Biochemist: The surface our nanobody covers is mostly helix and loop, mixing hydrophobic and charged side chains, on a bacterial YbaK/aminoacyl-tRNA synthetase-associated domain-containing protein. Numbering runs sequentially along each chain, without an antibody scheme.

The target: MSDHPVFDVLCDLLTTSGARFRVLEHPAEGKSDVIAAIRGTRPEQGAKAMLCTFKDGGGSTALAVIPGHLKIDFRKVADAVGRRKATLAPPDVAATVTRCVMGAVPPFVFDGNVTLVVDPALVERNDEIAFNAGRLDRSVVLDSADYVRIARPLLADITRPEAADGDALAG

The starting nanobody: QVQLQESGGGLVQPGGSLRLSCAASGDISGIYSIGWYRQSPGKQRELVATIMSDGDTKHVYSVKGRFTISRENAKNAWYLQMNSLKPEDTGVYYCHAYLLRRPASWGQGTQVTVSS

Here is the predicted structure of the unmutated complex.
Amino acid sequence: MSDHPVFDVLCDLLTTSGARFRVLEHPAEGKSDVIAAIRGTRPEQGAKAMLCTFKDGGGSTALAVIPGHLKIDFRKVADAVGRRKATLAPPDVAATVTRCVMGAVPPFVFDGNVTLVVDPALVERNDEIAFNAGRLDRSVVLDSADYVRIARPLLADITRPEAADGDALAG
Amino acid sequence: QVQLQESGGGLVQPGGSLRLSCAASGDISGIYSIGWYRQSPGKQRELVATIMSDGDTKHVYSVKGRFTISRENAKNAWYLQMNSLKPEDTGVYYCHAYLLRRPASWGQGTQVTVSS
Repeated sequence: MSDHPVFDVLCDLLTTSGARFRVLEHPAEGKSDVIAAIRGTRPEQGAKAMLCTFKDGGGSTALAVIPGHLKIDFRKVADAVGRRKATLAPPDVAATVTRCVMGAVPPFVFDGNVTLVVDPALVERNDEIAFNAGRLDRSVVLDSADYVRIARPLLADITRPEAADGDALAG
Repeated sequence: QVQLQESGGGLVQPGGSLRLSCAASGDISGIYSIGWYRQSPGKQRELVATIMSDGDTKHVYSVKGRFTISRENAKNAWYLQMNSLKPEDTGVYYCHAYLLRRPASWGQGTQVTVSS
């Protein structure tokens, strides 16, 4: 009998798909900036997954996944999936759809009514990604190419501009 | 590595059509997806349409019904058919390839100008 069905399903999927991954055991932690230090990974390797709903009410949702150090752009999420106005799903909807507590949602969809959309920066800038794997006390570190091969995401820029080099306005 | 070259941009009147081409050279094995992005003046580069290796396509809301991404396997080429063009479609259009286990590739861009 499994107390953690999402974790078990995910690990089974990764194993049977021949993925290069490892499981990390740690104290329960759901905050992306705190968990990176616990895992010993860079914050940008963290796959921050957020379930989104849409104003136009298509009945479907999107799981938006971005690097842990970046911020989601909900307008870009909606646009990428051909919808209008995305918002973070209410907690009860997120719990029902993902079958996870907040902070434990892995960057995988197991329901055909959920569109998986991933910012390419996550998988282009990192050889491995890290995420909580359906439980707050377990992380998976997964080869990025294996992630893309197995999860089959829509790749789309869905993050706010990085407050980078050119935005300083001192120039 | 994969090199991408866009073509087909130009000046067109509102309501007109253009067909952009993205030609790939080099080792194209491992391409997971091809995307068309555009950068309008003063704005960030934005996705327009994407086609995955299994043929599945997505088009962003603002171009849905007007633009169509497609692939021609025999030529290692991808296309963006742009119909009913509007002034807000003006920008530089880039082809982007995400590749498994290799660096992503960008083309140099092709200018599309929609103006009277």

What evidence are we discussing?

Structural biologist: Every structure and binding outcome here is computed, and none has been checked by experiment.

Biochemist: What happens with A104R in the binder's CDR3?

Structural biologist: A104 rests against the target's E124. The swap is predicted to bind worse than the start. Arginine reaches target P120 and forms salt bridges with E124 and D157, but binder framework residues Q44 and L47 lose their contacts. The longer side chain may gain its charge pairs at the expense of the fit elsewhere.

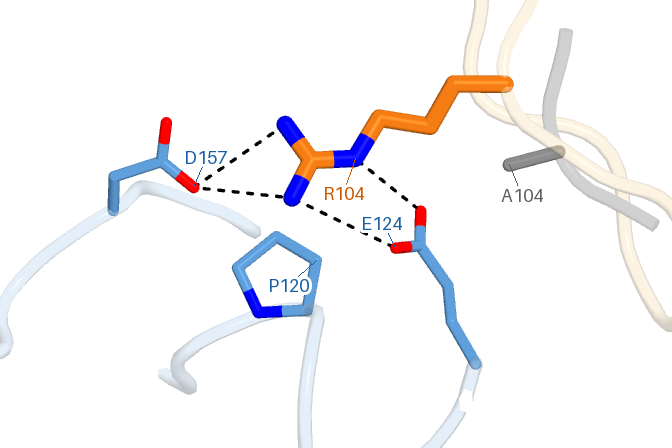
A104R near target P120, E124 and D157, with the old side chain gray, the new one orange and target residues blue. The close-ups each come from a single predicted structure, whose polar contacts are dashed; some don't hold up in repeat predictions, and the text doesn't count them.

Biochemist: And A104K, a different positive charge there?

Structural biologist: Again the swap replaces the small alanine beside target E124, and the calculation disfavors it. Lysine pairs with E124, while binder H96 loses its hydrogen bond to that glutamate and Q44 loses its contacts. The new interaction seems to displace existing ones.

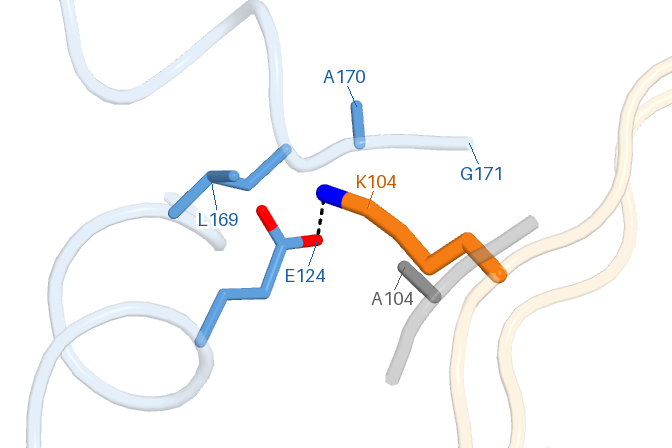
A104K with target E124, L169, A170 and G171.

Biochemist: What about Y98E, also in CDR3?

Structural biologist: Y98 lies against target V123, E124, V148 and L155. The predicted effect is strongly negative, and no reliable binding arrangement emerges. Glutamate probably suits this pocket poorly, since it puts a negative charge among hydrophobic side chains and next to another acid.

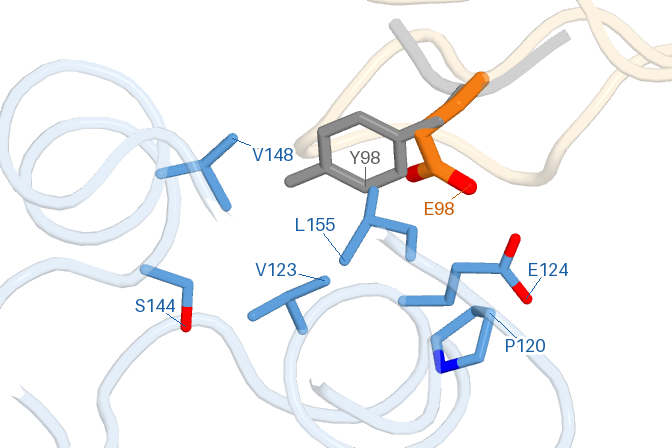
Y98E among target P120, V123, E124, S144, V148 and L155.

Biochemist: In CDR1, how does Y32P fare?

Structural biologist: Y32 contacts target V148, R152 and L155, and hydrogen-bonds to the backbone of R152 and P153. This design is predicted to bind far more weakly, and cannot be placed with confidence. Proline lacks the ring's reach and hydroxyl, and may also distort the loop.

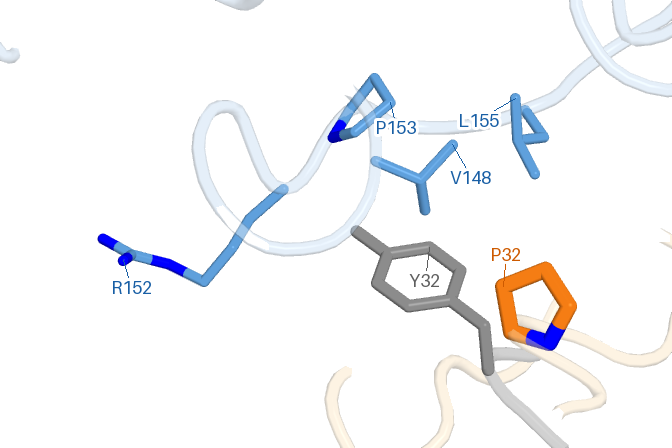
Y32P beside target V148, R152, P153 and L155.

Biochemist: What does M52R do in CDR2?

Structural biologist: M52 only grazes target P153. The swap is predicted to bind better, making this the best design so far. Arginine donates a hydrogen bond to the backbone of target R152, which methionine's side chain cannot do. That bond plausibly outweighs having two positive charges close together.

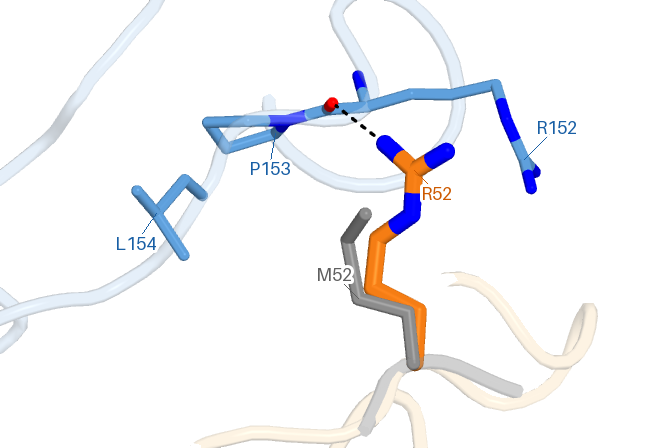
M52R near target R152, P153 and L154.

Biochemist: With R52 carried forward, what about Y98F?

Structural biologist: The tyrosine sits against target V123, E124, V148 and L155. Removing its hydroxyl is predicted to be very harmful relative to the best design so far. Phenylalanine keeps those same neighbors, although binder A104 loses touch with E124. The contacts do not explain so large a drop.

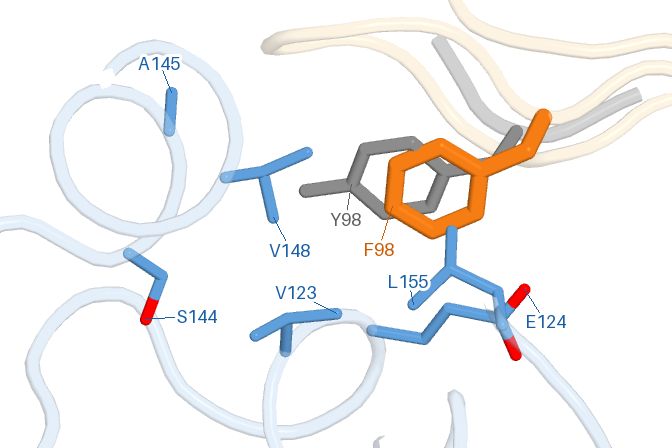
Y98F among target V123, E124, S144, A145, V148 and L155.

Biochemist: How does A104R behave alongside R52?

Structural biologist: The alanine still touches target E124, and the calculation strongly disfavors replacing it. Arginine again contacts P120 and pairs with E124, but binder H96 loses its bond to E124 and Y98 loses V148. A long side chain here may unsettle the neighboring CDR3 contacts.

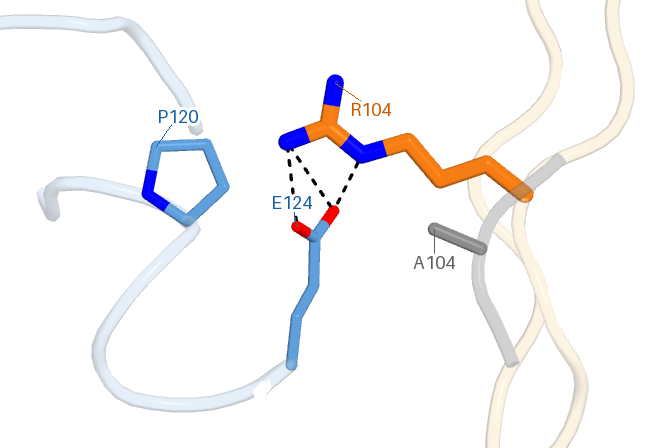
A104R beside target P120 and E124.

Biochemist: What comes of T50I/R52E/D54L, all in CDR2?

Structural biologist: T50 touches target L154, binder R52 bonds to the backbone of target R152, and D54 forms a salt bridge with its side chain. Predicted binding is far worse, with no dependable model of the complex. Losing both polar links to R152 is a likely cause, though no single swap can be blamed.

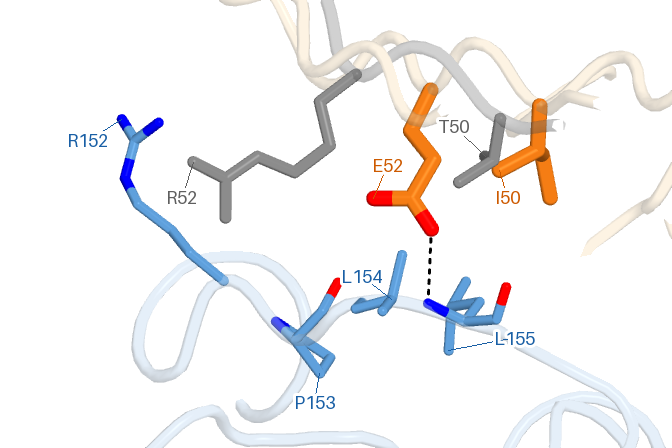
R52E and T50I near target R152, P153, L154 and L155.

Biochemist: And S33D in CDR1?

Structural biologist: S33 makes only glancing contact with target L155. The predicted effect is negative. Aspartate brushes the same leucine just as lightly and finds no charge partner, so the contacts offer little explanation.

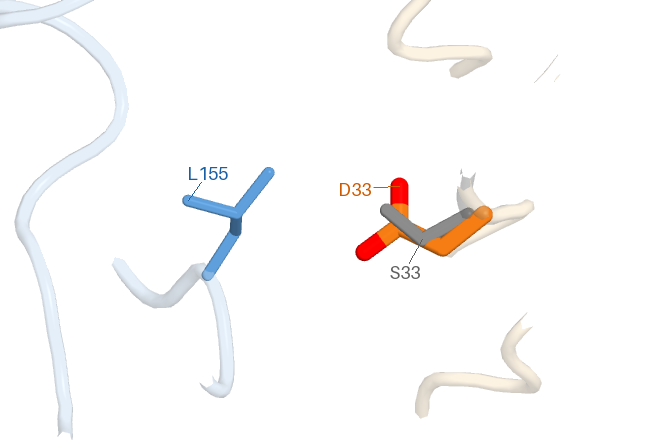
S33D next to target L155.

Biochemist: How about Y98I?

Structural biologist: Y98 spans target V123, E124, V148 and L155. With isoleucine, the binder is predicted to bind much more weakly, and its position becomes uncertain. Hydrophobicity alone seems insufficient, perhaps because a short, branched side chain cannot cover what a flat ring does.

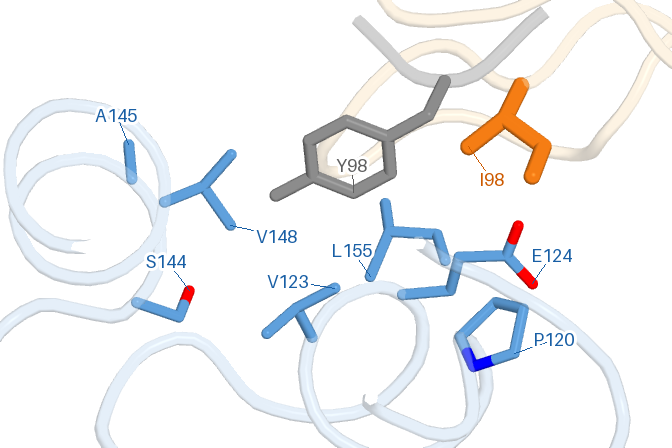
Y98I among target P120, V123, E124, S144, A145, V148 and L155.

Biochemist: What about Y32F/H96N/Y98L?

Structural biologist: Y32 bonds to the backbone of target R152 and P153, H96 bonds to E124, and Y98 occupies the pocket by V123 and L155. The combination is heavily disfavored by the calculation, which settles on no trustworthy complex. The lost hydroxyl at 32, the changed bonding partner at 96 and the missing ring at 98 could each contribute.

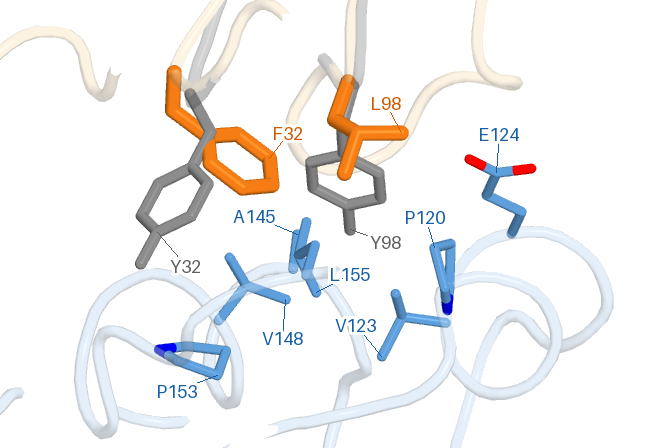
Y98L and Y32F, overlaid on the earlier design's pose, with target P120, V123, E124, A145, V148, P153 and L155.

Biochemist: And S33Y/H96R/Y98L?

Structural biologist: S33 skims target L155, H96 bonds to E124, and Y98 contacts both, plus V123 and V148. Together these swaps are predicted to be very harmful, leaving the binding geometry unresolved. The ring at 98 is gone again, but added bulk at 33 and 96 may matter too.

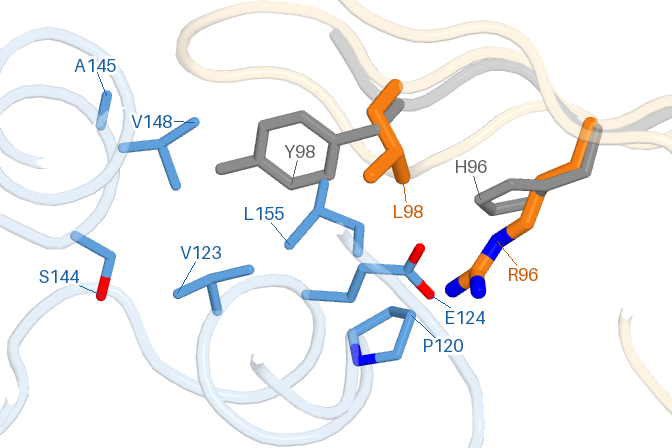
Y98L and H96R, overlaid on the earlier design's pose, with target P120, V123, E124, S144, A145, V148 and L155.

Biochemist: What does S33P do?

Structural biologist: The serine hardly meets target L155. The design is predicted to bind far worse, and no convincing placement is found. With so little direct contact to lose, I suspect proline constrains the backbone and moves the adjacent binder Y32.

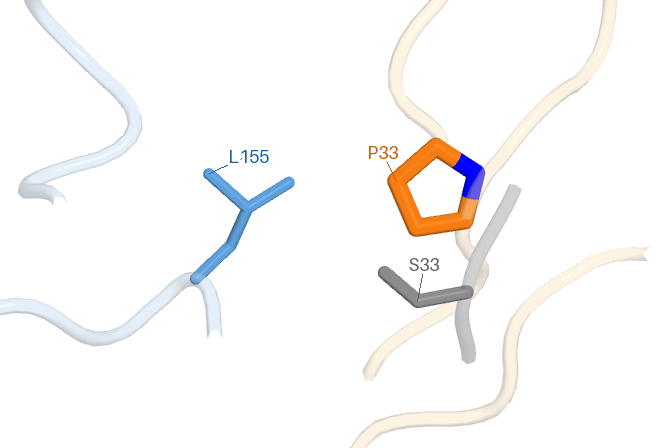
S33P beside target L155.

Biochemist: What happens with S33D/K58N/Y98F?

Structural biologist: S33 grazes target L155, K58 in CDR2 leans on L154, and Y98 contacts V123, E124, V148 and L155. This design is predicted to bind more tightly and becomes the best design so far. N58 keeps L154 and adds a hydrogen bond to the backbone of target A80, while binder K64 bonds to the backbone of G82. D33 stays peripheral, F98 loses V148, and binder H96 and A104 lose E124.

S33D and Y98F are each disfavored alone, so the asparagine's new bond is a tempting explanation. But K58N is never isolated, and the swaps may depend on one another.

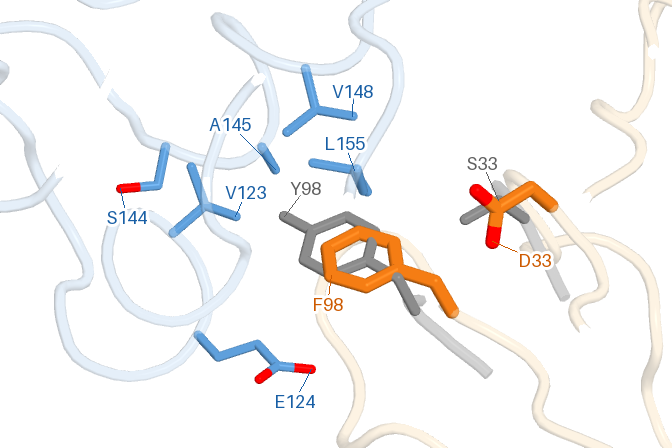
Y98F and S33D with target V123, E124, S144, A145, V148 and L155.

Biochemist: Keeping those three swaps and R52, what about L100P in CDR3?

Structural biologist: L100 rests on target V148. The predicted effect is large and negative. Proline touches A145 instead, and binder R101 loses its salt bridge to D146 while picking up D127. Proline probably reshapes the loop, besides giving up leucine's hydrophobic contact.

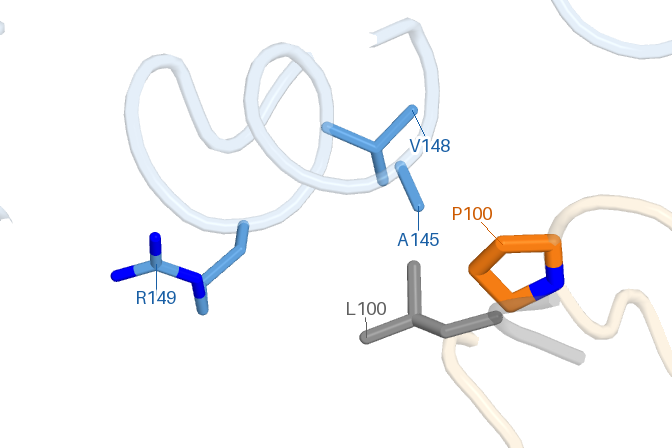
L100P near target A145, V148 and R149.

Biochemist: How does I34V/N58Y/F98Y compare?

Structural biologist: I34 in CDR1 has no persistent target contact, N58 touches L154 and bonds to the backbone of A80, and F98 meets V123, E124 and L155. The calculation disfavors this set against the best design so far. V34 stays out of contact, Y98 regains V148, and binder H96 and A104 regain E124. However, Y58 keeps only L154, and binder K64 loses its bond to G82. That fits a useful role for the backbone bonds, without proving it.

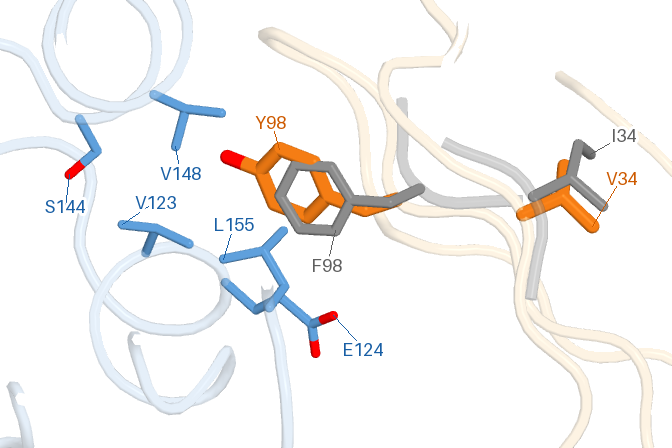
F98Y and I34V with target V123, E124, S144, V148 and L155.

Biochemist: What about Y32K?

Structural biologist: Y32 lies against target V148, R152 and L155, bonding to the backbone of R152 and P153. Lysine is predicted to bind much more weakly, with no credible docked arrangement. It can donate hydrogen bonds, but likely replaces the ring poorly, and it brings positive charge near target R152.

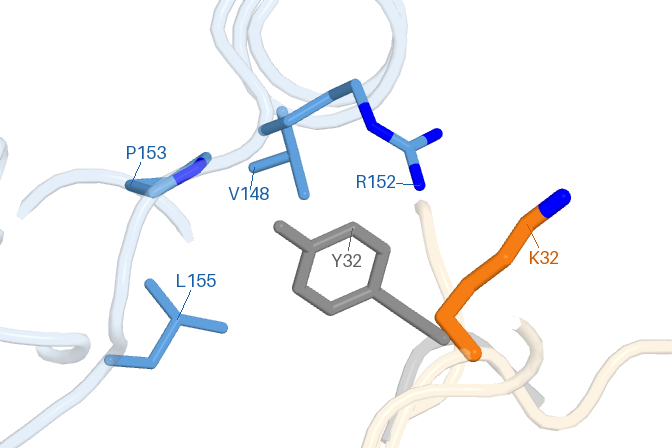
Y32K, overlaid on the earlier design's pose, with target V148, R152, P153 and L155.

Biochemist: And D33G/N58V/R101K?

Structural biologist: D33 brushes target L155, and N58 touches L154 and bonds to A80. R101 in CDR3 contacts A145 and forms salt bridges with D143 and D146, despite nearby target R20. The set is predicted to be very harmful. The binder shifts, with K101 keeping D143, losing D146 and reaching D127 and the backbone of V123. G33 loses steady contact, V58 keeps only L154, and Y32 loses its backbone bonds. New CDR3 contacts apparently fail to compensate, though the swaps cannot be separated.

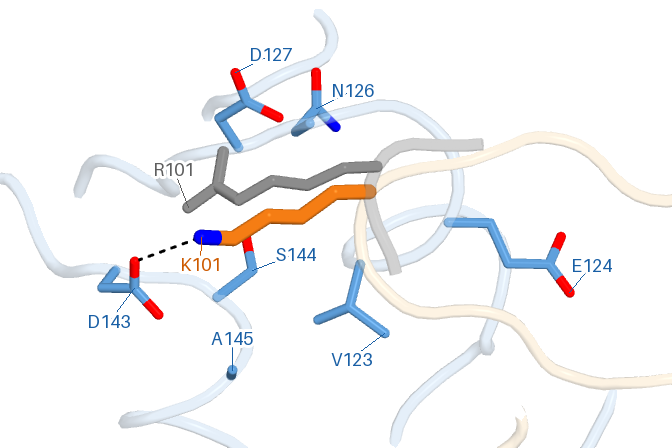
R101K, with the old binder overlaid on the new pose, near target V123, E124, N126, D127, D143, S144 and A145.

Biochemist: Which design is best overall?

Structural biologist: The one carrying S33D/M52R/K58N/Y98F. It is predicted to bind far better than the start, with a confidently modelled interface.

Its sequence: QVQLQESGGGLVQPGGSLRLSCAASGDISGIYDIGWYRQSPGKQRELVATIRSDGDTNHVYSVKGRFTISRENAKNAWYLQMNSLKPEDTGVYYCHAFLLRRPASWGQGTQVTVSS

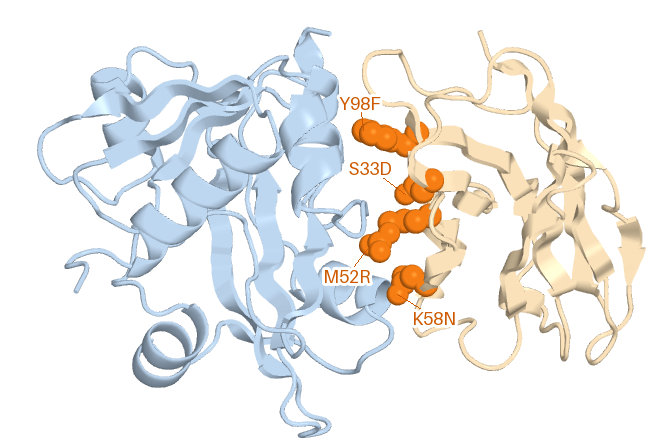
The whole final complex, with the target pale blue, the binder pale orange and side chains that differ from the start as orange spheres.

Biochemist: So what does this target want from a binder?

Structural biologist: The predictions favor aromatic rings at binder positions 32 and 98, against the hydrophobic patch formed by target V123, V148 and L155. Tyrosine at 32 also bonds to the target's backbone. At 98, the choice between tyrosine and phenylalanine appears to depend on the accompanying swaps.

Around that patch, they favor well-placed polar groups: arginine at 52 for the backbone of target R152, and, less certainly, asparagine at 58 for the backbone of A80. The best design also retains D54 paired with target R152, L100 against V148, and R101 paired with D143 and D146. Framework residues V60, Y61, S62 and K64 cover the target's stretch from D79 to R84, though no swap tests them.

The calculations argue against proline at binder positions 32, 33 and 100, lysine at 32, non-aromatic residues at 98, and long positive side chains at 104, where a new salt bridge comes with lost contacts elsewhere and weaker predicted binding.